# Designing a minibinder against Syntaxin-12

The target is Syntaxin-12 from *Trichinella*, possibly just one domain of it: MEERGIDRSWNYQTDSSDERGKDFNRLSQLVSTQISKISQNVATIQRMVAQLGTTQDSEHLRQNLHEIQHFTHTLSQTTMESLKNLSSLPSPSNASEQRQWKLQRERLTNDFSVVLNNFQAVQRSAAQKEKVSVLRARVDSGIGGNPFNENASELNANVVYDGI

The starting design is an 83-residue minibinder: SAAEFAALLLALIPFYFGEPGSLEDLEEAARRAKNPELRRQLQEILAAYKRGELSPEEVYSRANKVIKEFQAEEEAEEARRAA

Predicted structure:
């Protein structure tokens, strides 16, 4: 798509702040889209965490869980930068636009804080479940075919679910 | 106000990610909080961080909760005045 600036005033109306309005809308939409993707990834992580310690658990699942967490962390950092850029745009001269931009920035900041809190929570849940479920994944893989002893999972820390 | 709470969250988020200068920015935002109890609680969280008692993750979790609690209280008070 060409950015020839199809006449911003082609309807006999010129808006000298039109370029700033386009930047605001673009960044606002970008932040909103990024927040939605983080939220989707959080839901996916929750489902993967629920599979840990079950028959669905595997090294492949755990690798994918780590990959989506890393991707989501990077996306969260990118979202922070987008939100900072949105917040740094010079204020429009129109009072109604000033109010609209203020409210949208506040909404996006609050929305981002919520998904970030949710992401932190599922990361904690994932770490906890992985720690508790280490023995099941390794023992079920039949490592060595002949475990050293009943303490084969000690190298991986917690044996809580080994039948205490 | 809504603007004040958003400003606090906007300072808290970069701190969570370890951005250079973010601690100082968050301290300044906390110092500017108009509600004395909100200011006190945020400053205590940051003091605990500076003493090595909290990770950035724990600071984010606690500060986010405090900010949202005061935001909810202010919204409830505004609703009562509108009635």
């Amino acid at each position: 798509m060409e950015e020839r600036g199809i006449d911003r005033s082609w309807n006999y109306q010129t808006d000298s702040s039109d370029e700033r309005g386009k930047d605001f809308n673009r960044l606002s939409q970008l932040v909103s889209t990024q927040i939605s993707k983080i939220s989707q990834n959080v839901a996916t992580i929750q489902r993967m965490v629920a599979q840990l310690g079950t028959t669905q658990d595997s090294e492949h699942l755990r690798q994918n869980l780590h990959e989506i967490q890393h991707f989501t962390h990077t996306l969260s950092q990118t979202t922070m930068e987008s939100l900072k850029n949105l917040s740094s745009l010079p204020s429009p001269s129109n009072a109604s636009e000033q109010r609209q931009w203020k409210l949208q920035r506040e909404r996006l900041t609050n929305d981002f804080s919520v998904v970030l809190n949710n992401f932190q929570a599922v990361q904690r849940s994932a770490a906890q479940k992985e720690k508790v479920s280490v023995l099941r994944a390794r023992v079920d893989s039949g490592i060595g075919g002949n475990p050293f002893n009943e303490n084969a999972s000690e190298l991986n820390a917690n044996v809580v679910y080994d039948g205490i | 106000s809504a603007a004040e709470f958003a400003a606090l969250l906007l300072a808290l988020i970069p701190f969570y990610f370890g951005e250079p200068g973010s601690l100082e920015d968050l301290e300044e935002a906390a110092r500017r909080a108009k509600n004395p109890e909100l200011r006190r609680q945020l400053q205590e969280i940051l003091a605990a961080y500076k003493r090595g008692e909290l990770s950035p993750e724990e600071v984010y979790s606690r500060a986010n909760k405090v900010i949202k609690e005061f935001q909810a209280e202010e919204e409830a008070e505004e609703a009562r005045r509108a009635a």

Every structure and every effect on binding here is a computational prediction, not a measurement.

## Contacts along the target's Asn110–Arg124 stretch

Engineered into the starting design, the Glu57→Phe substitution is predicted to loosen binding. Glu57, on binder helix 4, rests against the target's Gln120 and hydrogen-bonds to it through the backbone. Phe keeps both contacts and reaches target Arg124, while binder Gln71 gains a hydrogen bond to target Asn110. These gains don't explain the decline, and the starting design remains the current lead.

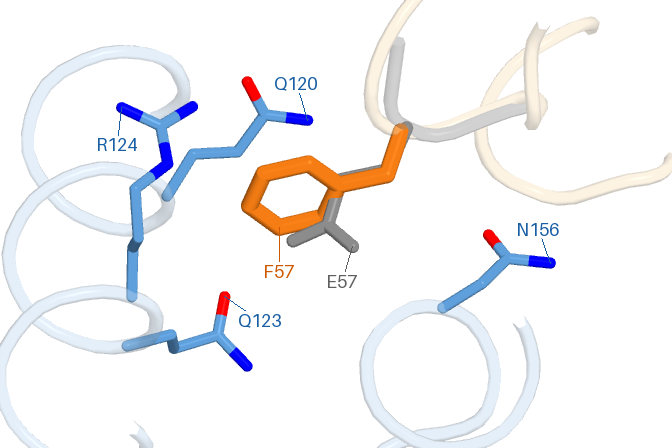
Glu57→Phe, with the old side chain in gray, the new one in orange, and target Gln120, Gln123, Arg124 and Asn156 in blue. The close-ups each come from a single predicted structure, whose polar contacts are dashed; only those that persist from model to model count as bonds in the text.

The predicted change in binding for Leu9→Arg is a large decrease. Leu9, on binder helix 1, lies against target Asn110 and Ser113, and with Arg there the binder has no reliable placement. A long, charged side chain may fit poorly between these helices.

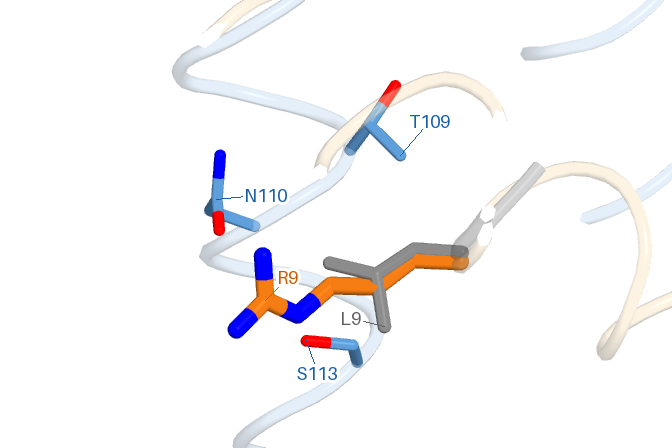
Leu9→Arg, laid onto the earlier design's pose beside target Thr109, Asn110 and Ser113.

The Tyr60→Gln form of the binder is expected to grip the target far less tightly. From helix 4, Tyr60 covers target Leu116 and Asn117 and hydrogen-bonds to the backbone of Ser113. The Gln variant yields no convincing complex, suggesting that a flexible polar group cannot replace the ring's broad packing surface.

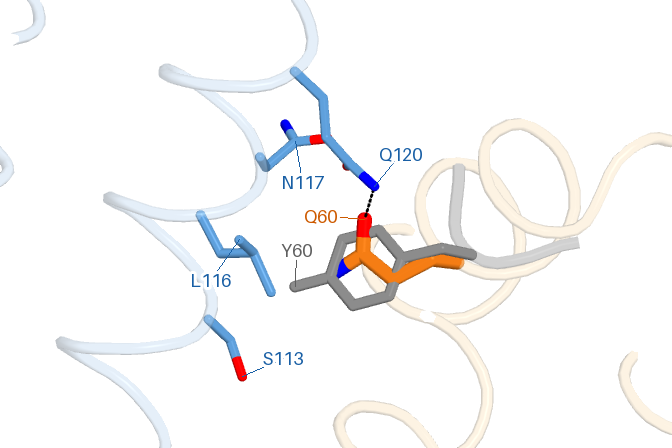
Tyr60→Gln beside target Ser113, Leu116, Asn117 and Gln120.

## Around the edges of the interface

Placed in the current lead, Phe17→Tyr weakens predicted binding. Phe17, near the end of helix 1, nestles among target His73, Ser76, Gln77, Met80 and Leu116. With Tyr the binder docks differently, its ring meeting target Leu83, Lys84 and Ser87 and hydrogen-bonding to Thr109. The original site may not accommodate the added hydroxyl.

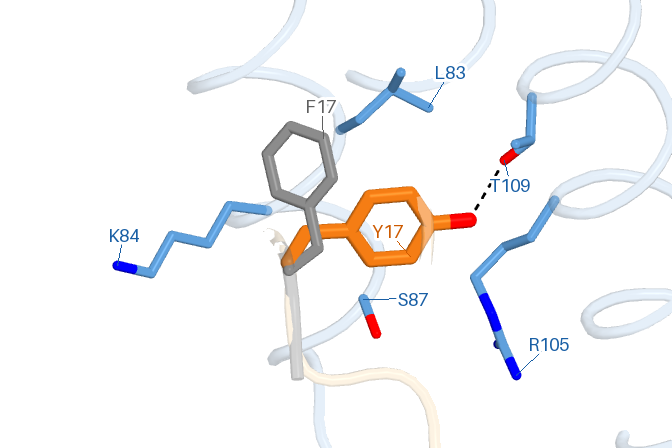
Phe17→Tyr, with the old binder laid onto the new pose, near target Leu83, Lys84, Ser87, Arg105 and Thr109.

For Gln71→Leu, the computed effect is a large drop in binding. Gln71 on helix 4 only grazes target Asn110. Leu makes no lasting contact, though binder Asn64 gains a hydrogen bond to target Ser113. A polar residue may suit this edge better, but the contacts hardly account for so large a loss.

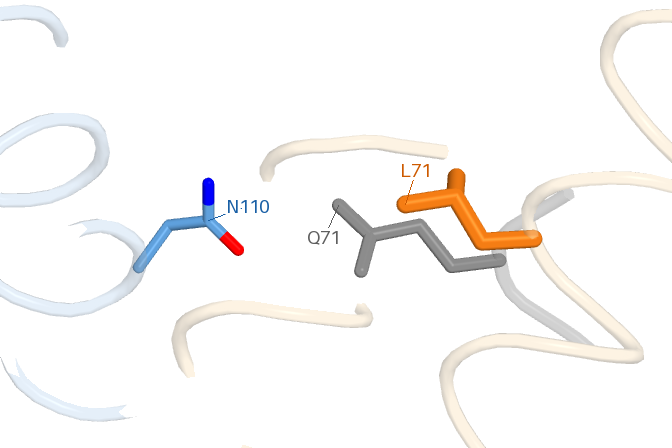
Gln71→Leu near target Asn110.

The Ala3→Trp + Gln71→Ser variant is predicted to hold the target much less tightly. Ala3 on helix 1 just brushes target Lys102 and Glu106, as binder Gln71 does Asn110. After both substitutions, the binder finds no dependable docking position. The bulky Trp, the shorter Ser or both could be responsible.

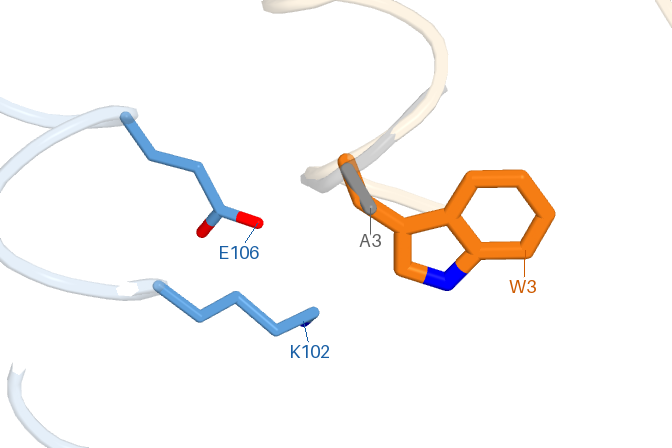
Ala3→Trp, laid onto the earlier design's pose beside target Lys102 and Glu106.

## Binder helices 1 and 2

Built into the current lead, Leu9→Ile is expected to loosen binding greatly. Leu's packing against target Asn110 and Ser113 gives way to an uncertain pose. Ile is just as large and similarly greasy but branches closer to the backbone, so shape seems to matter here.

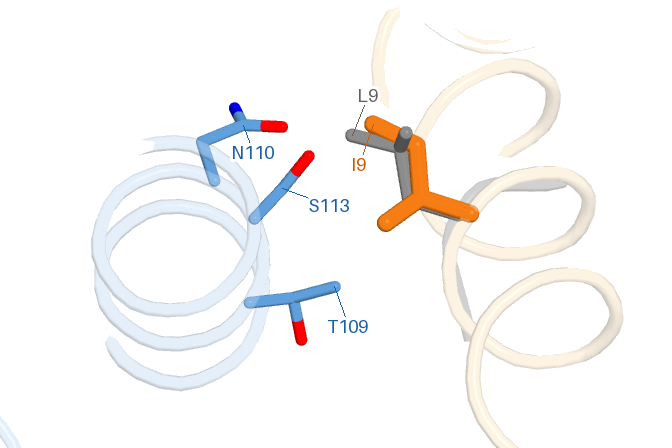
Leu9→Ile beside target Thr109, Asn110 and Ser113.

The predicted change in binding for Ala30→Val is an increase. Position 30 lies on helix 2, where neither residue makes steady contact with the target. Val might improve the binder's internal packing, but the interface offers no explanation. This variant becomes the current lead, and Val30 is carried forward.

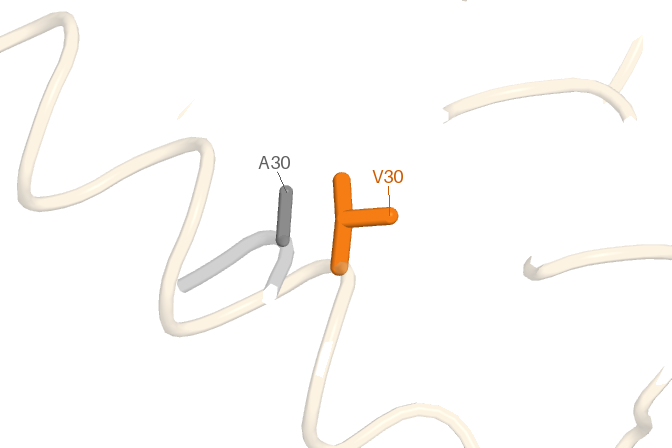
Ala30→Val, with no target residue close enough to be drawn.

The Ile13→Leu + Lys68→His form is modelled to grip far less tightly. On helix 1, Ile13 touches target Met80, Phe112, Ser113 and Leu116, whereas Leu reaches only Met80 and Phe112. On helix 4, Lys68 hydrogen-bonds to target Asn110 and Ser113, and the shorter His keeps only the Ser113 bond. Binder Glu19 also stops packing against target Met80. Both substitutions thin the interface, so neither can take the blame alone.

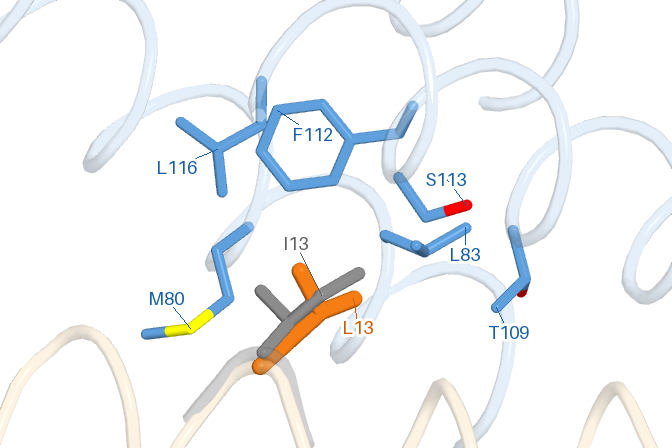
Ile13→Leu among target Met80, Leu83, Thr109, Phe112, Ser113 and Leu116.

Introduced into the current lead, Ala6→Ser sharply weakens predicted binding. Both residues sit against target Glu106, but farther along binder helix 1, Leu9 loses target Asn110 and Leu10 loses target Thr109. Ser is more polar and less helix-friendly than Ala, which may disturb how this helix sits.

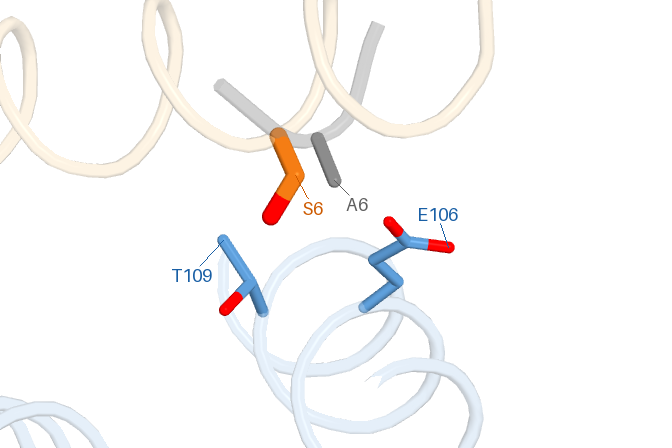
Ala6→Ser beside target Glu106 and Thr109.

For Leu9→Gln, computed binding falls steeply. Where Leu fitted against target Asn110 and Ser113, Gln leaves the binder without a well-defined pose. Although those neighbours are polar, the Arg, Ile and Gln results together suggest that the site prefers leucine's particular nonpolar shape.

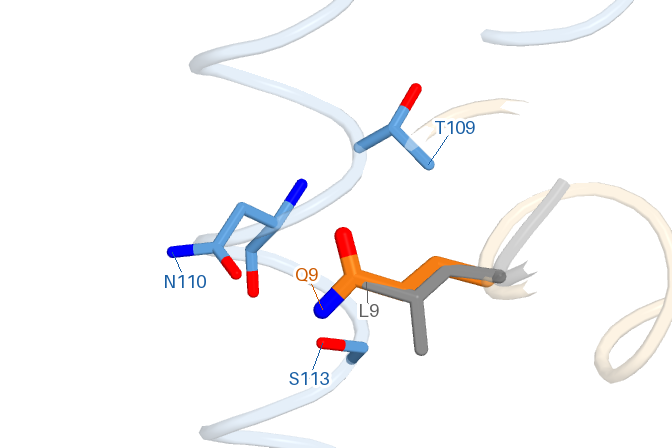
Leu9→Gln, laid onto the earlier design's pose beside target Thr109, Asn110 and Ser113.

## Binder helix 4 and the target's Ser113

The Leu9→Met + Tyr60→Phe form is expected to hold the target much more loosely. Met9 keeps target Asn110 but loses Ser113. Phe60 still covers target Leu116 and Asn117 but has no hydroxyl to bond with the Ser113 backbone. Binder Lys68 loses its hydrogen bond to that serine too, so the combined retreat from Ser113 is a plausible cause.

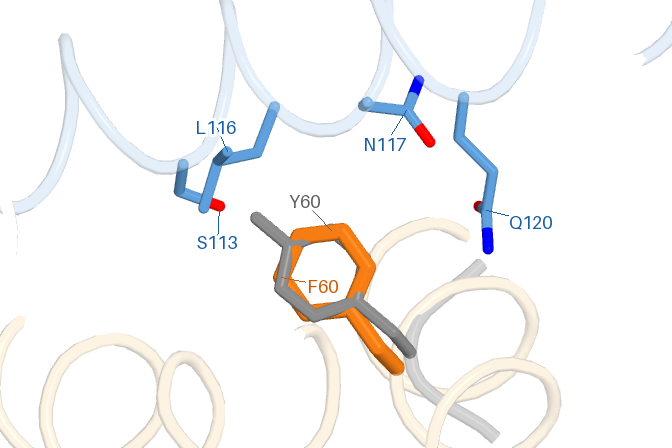
Tyr60→Phe in the double variant, beside target Ser113, Leu116, Asn117 and Gln120.

Engineered into the current lead on its own, Tyr60→Phe is predicted to loosen binding. The ring packs against target Ser113, Leu116 and Asn117, and binder Asn64 takes over the hydrogen bond to the Ser113 backbone, apparently without fully compensating. The loss is milder than in the previous variant, implying that Met9 added to the damage there.

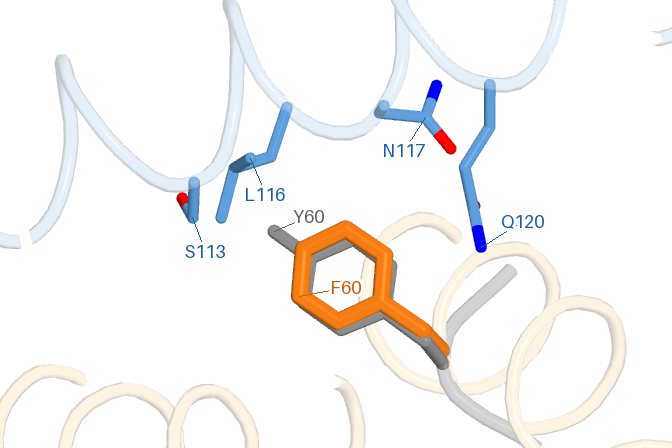
Tyr60→Phe alone, beside target Ser113, Leu116, Asn117 and Gln120.

The computed change for Tyr60→Phe + Asn64→His is an increase in binding. Phe60 again gives up its hydrogen bond while staying on target Leu116 and Asn117. One helical turn away, Asn64 only skimmed target Ser113 and Asn117. His64 packs against both, reaches target Val114, and hydrogen-bonds to the backbone and side chain of Ser113. Elsewhere, binder Pro14 gains contact with target Lys84, and binder Lys68 loses its Ser113 bond.

Since Phe60 alone is unfavorable, His64 earns the credit in this pairing, probably because its ring offers both packing surface and polar nitrogens. Both substitutions join the current lead.

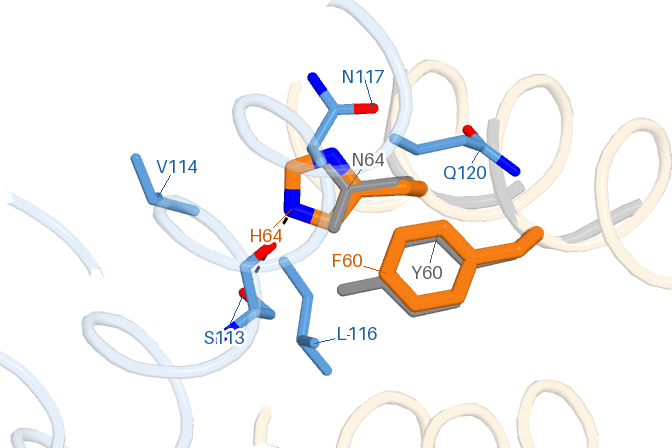
Tyr60→Phe + Asn64→His beside target Ser113, Val114, Leu116, Asn117 and Gln120.

## The patch around the target's Met80

The Phe17→Ile + Phe60→Tyr form is predicted to grip far less tightly. The binder shifts to another pose, where Ile17 touches target Leu83 instead of the site between Met80 and Leu116. Position 60 leaves target Leu116 and Asn117 for Met80 and Ile164. Replacing Phe17 also moved the binder earlier, hinting that this ring sets the pose, but the two substitutions cannot be separated here.

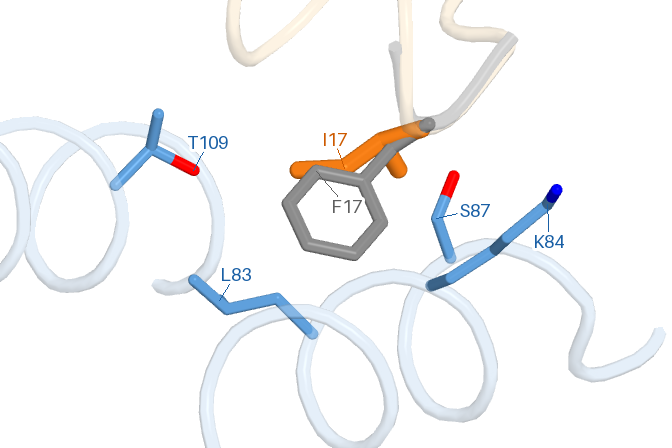
Phe17→Ile, with the old binder laid onto the new pose, near target Leu83, Lys84, Ser87 and Thr109.

Added to the current lead, Pro14→Leu is predicted to tighten binding. Both residues, on helix 1, contact target Met80 and Lys84. Nearby, binder Phe17 trades target His73 for Phe112, and binder Ile13 loses Met80. Leu restores the backbone NH that proline lacks and offers a larger nonpolar surface, so it may steady the helix and seat it better. The substitution is kept.

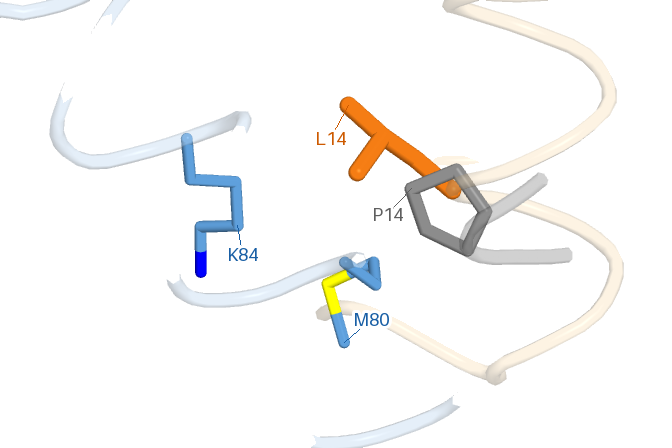
Pro14→Leu beside target Met80 and Lys84.

## The whole interface

The best design carries Pro14→Leu + Ala30→Val + Tyr60→Phe + Asn64→His. Its interface is confidently modelled, and its predicted binding is far better than that of the starting design.

Its sequence is: SAAEFAALLLALILFYFGEPGSLEDLEEAVRRAKNPELRRQLQEILAAYKRGELSPEEVFSRAHKVIKEFQAEEEAEEARRAA

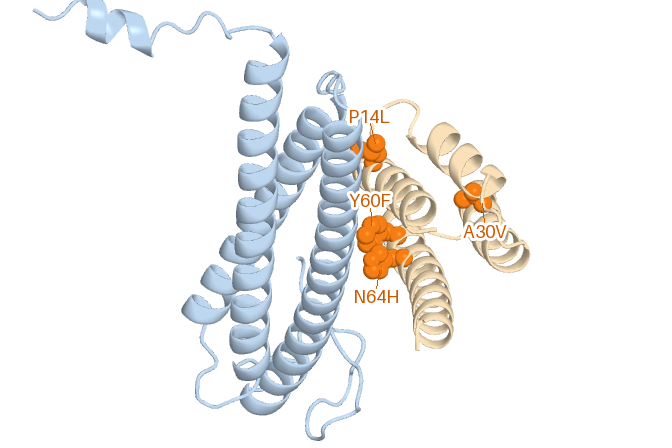
The final complex, with the target in pale blue, the binder in pale orange and the side chains that differ from the start as orange spheres.

Against this target, the predictions favor a precisely shaped nonpolar face on binder helix 1. That means a small Ala6 against target Glu106, Leu9 against Asn110 and Ser113, and Leu10 against Leu83. Binder Ile13, Leu14 and Phe17 together cover the target's hydrophobic patch of Met80, Phe112 and Leu116. Binder Glu19 adds a salt bridge to target Lys84, though neither it nor Leu10 was varied.

On helix 4, the predictions favor an aromatic ring at position 60 over target Leu116 and Asn117, along with hydrogen bonding to target Ser113, best supplied here by Phe60 paired with His64. Binder Lys68 bonds to target Asn110, and Val30 appears to help from outside the interface.

The predictions argue against replacing Leu9 or Phe17, even with close relatives, and against Ser at position 6. They also disfavor removing the Tyr60 hydroxyl without adding His64, or swapping the binder's polar Glu57 or Gln71 for a greasy side chain.